The starting design was a nanobody of 123 residues directed at a CBS domain-containing protein from Desulfuromonas. No assay was run: every structure and every effect on binding described here was predicted by a model.

Target sequence: MDVSTCMRKTVVLAEPDCDFVCLLHKIAAPTPRLAYIVNKDRTLIGVVSARDLLKEVMPSYMNAHLARSISDGADYLKRQAEKARHRCARDIMVKKVISLHPHHQLLQADAIFAERGFNTLPVVDVDNKIIGEITRVDILVHLIGDPFTYNYDGVMDLSQ

Starting nanobody: QVQLVESGGGLVQAGGSLRLSCAASGRSISIYTMAWFRQAPGKEREFVAAVNNNGSTNYADSVKGRFTISRDNAKNTVFLQMNSLKPEDTAVYYCAATLYTQLDLEEEDYDYWGQGTQVTVSS

Residues are numbered sequentially along each chain, without an antibody numbering scheme. The binder's CDR3 lay along the target loop from K95 to S99 and reached helix residues I112, E115 and R116. CDR1 met target H104, Q108, I112 and E115, while CDR2 sat against target S99, H101, H104 and D125. Each step altered the best design so far.

## Step 1: L99F

Binder L99, in CDR3, rested against target I98, I112, E115 and R116. Applied to the starting design, L99F was predicted to be binding-neutral. The ring touched the same residues, and CDR1 gained contacts with target A111 and Q108. The site apparently accepted either hydrophobic side chain, and leucine stayed.

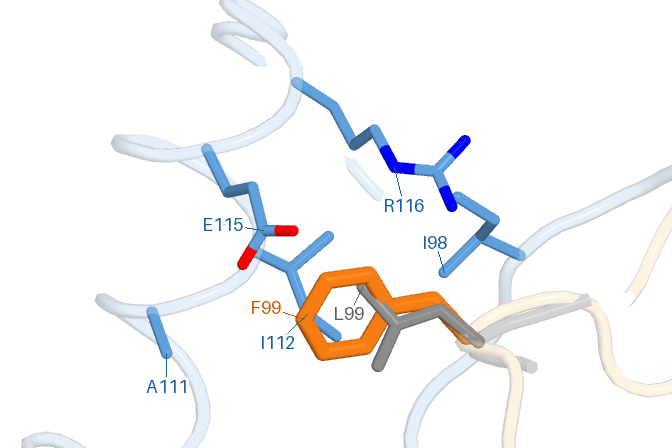
L99F beside target I98, A111, I112, E115 and R116, with the old side chain gray, the new one orange and target residues blue. Throughout, dashed lines are the polar contacts of just the one model drawn; the text follows the consensus of the predictions, so the two can differ.

## Step 2: L99E

The same leucine, lying against target I98 and I112, was swapped for glutamate. The variant's modelled grip on the target loosened. Its position on the target was uncertain, but a charge beside two isoleucines and the acidic E115 was plausibly costly. The swap was dropped.

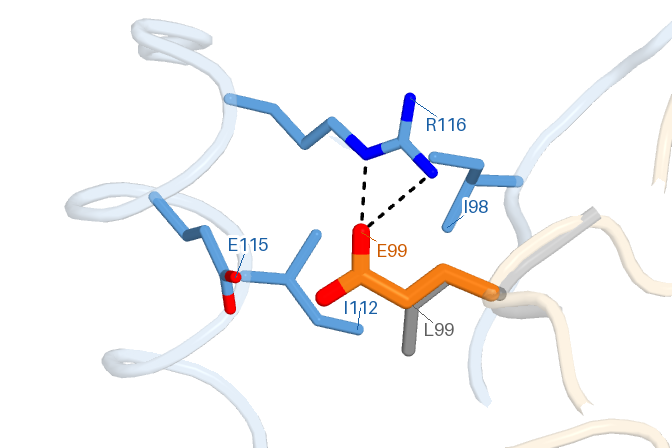
L99E with target I98, I112, E115 and R116.

## Step 3: Q102N

Binder Q102, in CDR3, hydrogen-bonded to the backbone of target K95 and V97 and leaned against K96 and V97. After Q102N, the binder showed a predicted gain in affinity. Asparagine kept the hydrogen bonds with less surrounding contact. The contacts alone did not explain the gain, though a shorter amide may lose less freedom on binding. This became the best design so far.

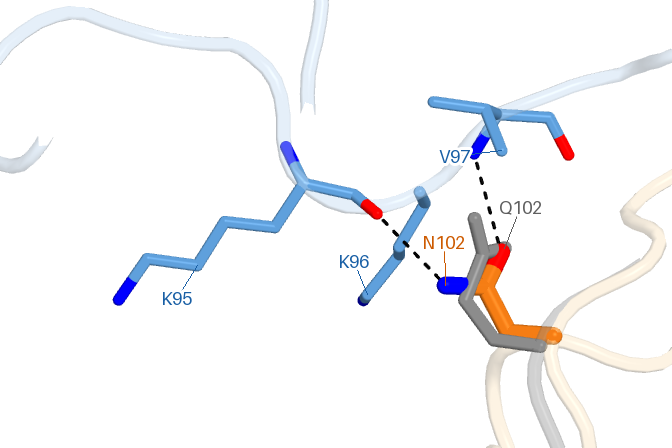
Q102N with target K95, K96 and V97.

## Step 4: D109Y

Binder D109, in CDR3, formed a salt bridge with target K96. For D109Y, the model expected binding to fall sharply. No reliable complex emerged. Tyrosine both removed the charge and added bulk beside the lysine, and either could have been responsible. Aspartate stayed.

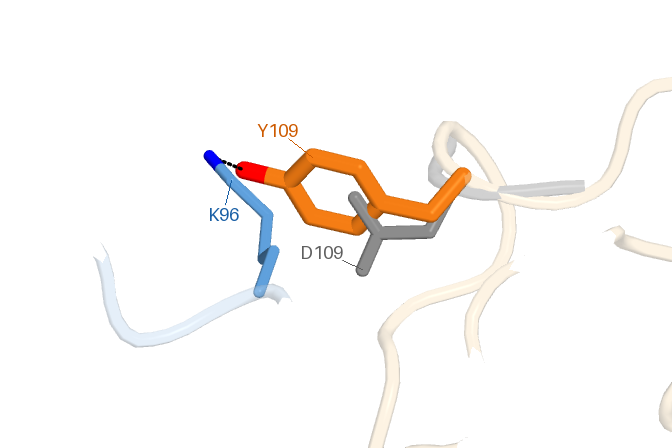
D109Y with target K96.

## Step 5: Y100T and Y112K

In CDR3, Y100 covered target K96, V97 and I98, while Y112 hydrogen-bonded to target E115. Together, Y100T and Y112K were predicted to be strongly affinity-reducing. The model could not place the binder with confidence. Losing aromatic surface was a possible cause, but neither swap could be blamed individually. Both were discarded.

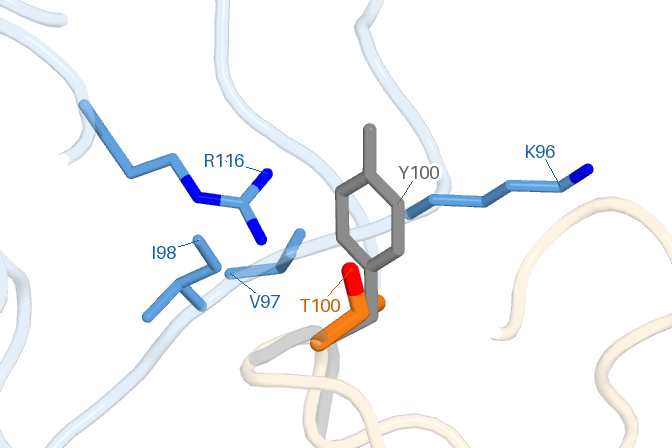
Y100T with target K96, V97, I98 and R116.

## Step 6: D111T

Binder D111, also in CDR3, made a salt bridge with target R116. Carrying D111T, the binder matched the best design so far in predicted binding. Threonine only grazed R116, while binder I31 and L105 picked up contacts with target H104 and K96, respectively. The salt bridge therefore seemed dispensable, but the swap was not adopted.

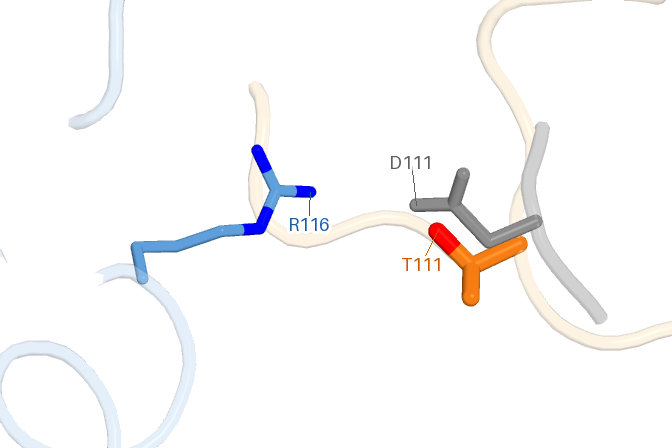
D111T with target R116.

## Step 7: Y100F

This swap removed only the hydroxyl from binder Y100, which lay over target K96, V97 and I98. Applied to the best design so far, Y100F was computed to be binding-neutral. Phenylalanine covered the same stretch, suggesting that the hydroxyl contributed little. Tyrosine was retained.

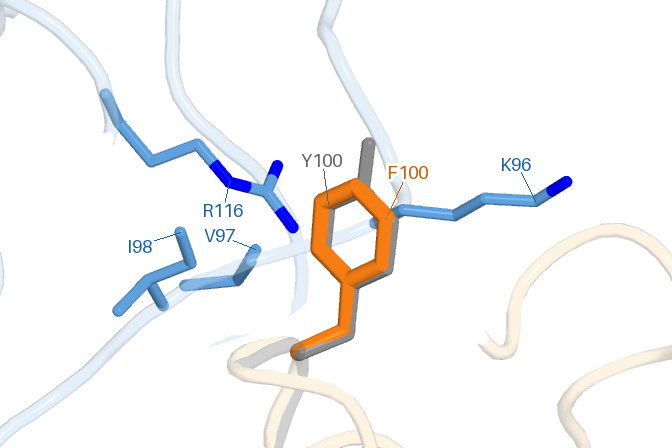
Y100F with target K96, V97, I98 and R116.

## Step 8: D111W

Binder D111, the partner of target R116, was next swapped for tryptophan. The predicted grip loosened. The indole lay against R116, but binder L99 lost contact with target E115 and R116. Since threonine had given up the salt bridge harmlessly, the likelier problem was bulk disturbing the nearby leucine. The swap was dropped.

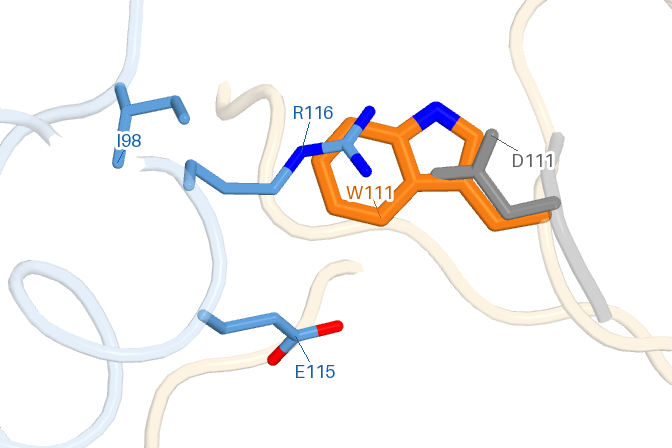
D111W with target I98, E115 and R116.

## Step 9: L99R

Arginine replaced binder L99, which had touched target I98, I112, E115 and R116. After L99R, the binder showed a large predicted loss in affinity and had no dependable docked arrangement. With both charges faring poorly, this site probably preferred a hydrophobic occupant, and target R116 may also have repelled the arginine. Leucine stayed.

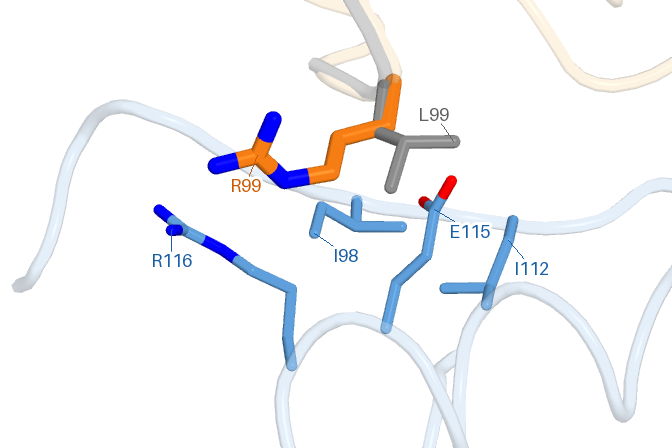
L99R with target I98, I112, E115 and R116.

## Step 10: Y112R

Binder Y112, hydrogen-bonded to target E115, was now changed alone. For Y112R, the model expected binding to hold. Arginine found no lasting partner, and binder Y32 also lost a hydrogen bond to E115, while binder S28 gained one to target Q108. Tolerance of a basic residue here cast suspicion on Y100T in step 5, without proving it responsible. The swap was not kept.

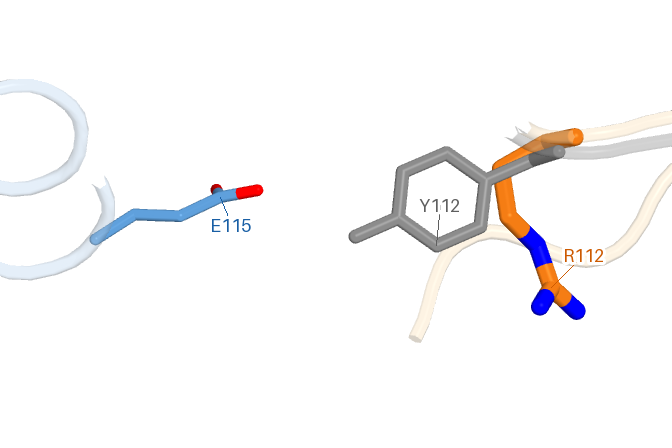
Y112R with target E115.

## Step 11: I31L and T101Y

Binder I31, in CDR1, touched target Q108 and I112. Binder T101, in CDR3, paired backbone to backbone with target V97 and also hydrogen-bonded to the V97 backbone and target S99. The combination of I31L and T101Y was predicted to be strongly affinity-reducing. No trustworthy pose was found. A large ring might have disrupted the close backbone pairing, but the effect of I31L could not be separated. Neither was carried forward.

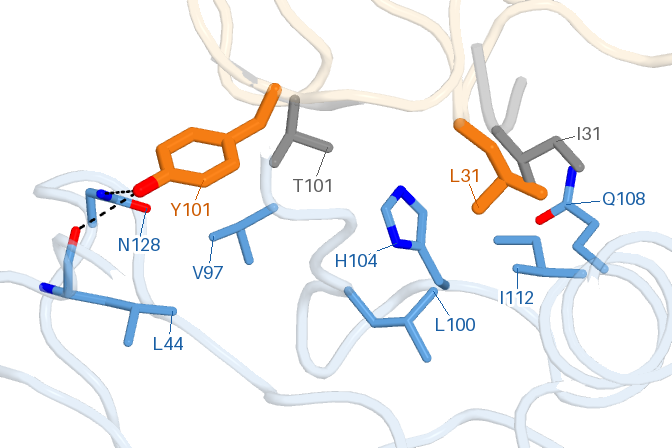
T101Y and I31L with target L44, V97, L100, H104, Q108, I112 and N128.

## Step 12: N54I

Binder N54, in CDR2, hydrogen-bonded to target H101 and touched V126. With N54I, the binder outperformed the best design so far in predicted binding. Isoleucine gave up the hydrogen bond but nestled against target H101, V124, V126 and N128. A branched hydrocarbon probably suited the valines better than an amide did. The swap was carried forward alongside Q102N.

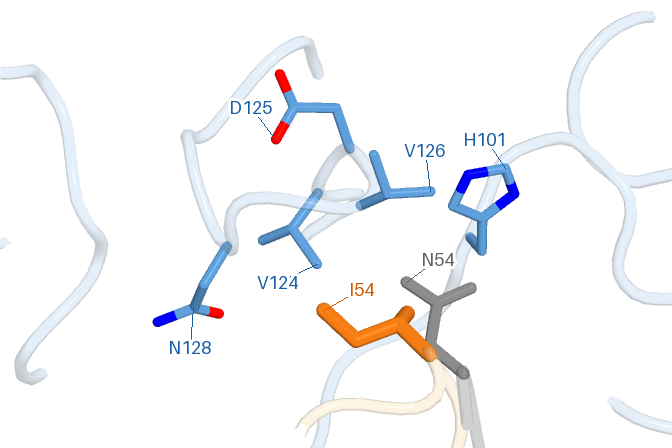
N54I with target H101, V124, D125, V126 and N128.

## Step 13: N53T

The neighboring binder residue, N53, hydrogen-bonded to the backbone of target S99 and rested against H104. Applied to the best design so far, N53T was predicted to disfavor binding. Threonine lost the hydrogen bond and only brushed H104, and binder N102 lost a contact with target K96. The shorter side chain probably could not reach the backbone, so asparagine stayed.

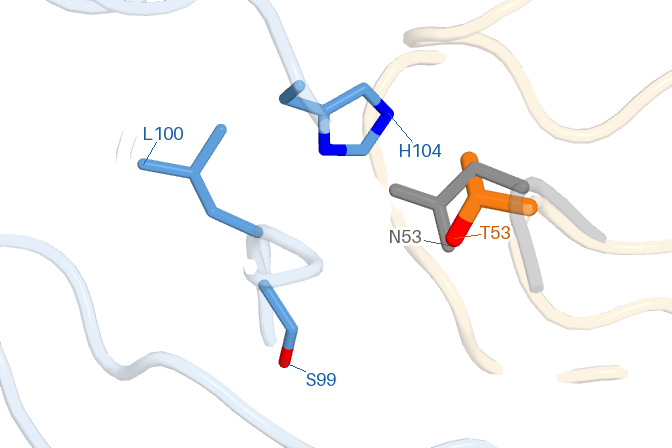
N53T with target S99, L100 and H104.

## Step 14: L99E

Glutamate was tried again in the updated binder, where L99 touched target I98, I112 and R116. The modelled grip loosened. This time a pose was available: glutamate formed a salt bridge with R116, but lay against both isoleucines and near the like charge of target E115. Binder Y112 also lost its hydrogen bond to E115. Burial and repulsion apparently outweighed the new ion pair, and the swap was dropped.

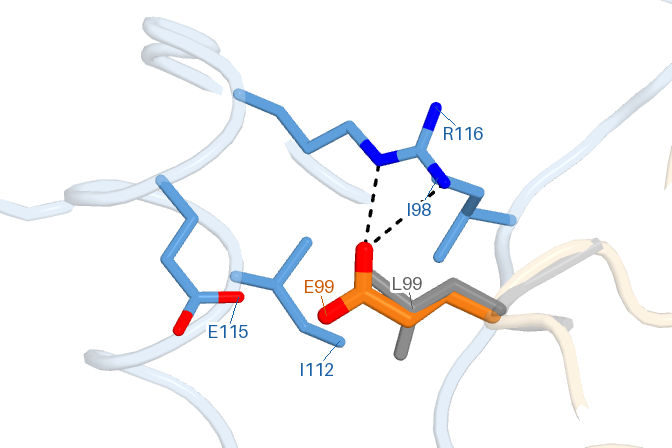
L99E with target I98, I112, E115 and R116.

## Step 15: S28H and L99F

Binder S28, in CDR1, skimmed target Q108, while L99 touched target I98, I112 and R116. After S28H and L99F together, the binder showed a predicted gain in affinity. Histidine settled against Q108, and phenylalanine extended the leucine's contacts to target A111 and E115. Binder I31 also reached target A109. Fuller coverage of the helix was a plausible reason. L99F alone had been neutral, but in a different background, so neither swap could take sole credit. Both were kept.

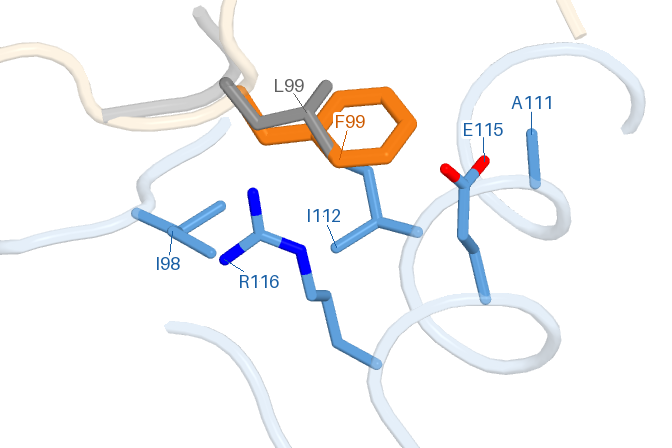
L99F with target I98, A111, I112, E115 and R116.

## What the target wants

The best design overall carried S28H, N54I, L99F and Q102N. Its interface was modelled with confidence, and its predicted binding was far better than that of the start.

Final nanobody: QVQLVESGGGLVQAGGSLRLSCAASGRHISIYTMAWFRQAPGKEREFVAAVNNIGSTNYADSVKGRFTISRDNAKNTVFLQMNSLKPEDTAVYYCAATFYTNLDLEEEDYDYWGQGTQVTVSS

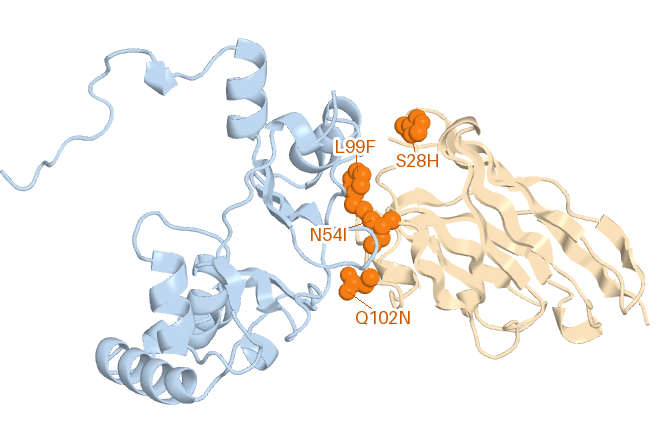
The whole final complex, with the target pale blue, the binder pale orange and side chains that differ from the start as orange spheres.

The predictions favored hydrophobic side chains at two binder positions: leucine or phenylalanine at 99, against target I98 and I112, and isoleucine at 54, against target V124 and V126. They favored asparagine at binder 53 and 102, bonding to the target backbone, and aspartate at 109, paired with target K96. Either tyrosine or phenylalanine served at binder 100. Binder I31 and T101 were best left in place, although they were only changed together, and histidine at 28 was supported only alongside F99.

Binder positions 111 and 112 could each give up their polar contact at little predicted cost. The changes to avoid were a charge of either sign at 99, threonine at 53, tyrosine at 109, tryptophan at 111, and the paired swaps Y100T with Y112K and I31L with T101Y.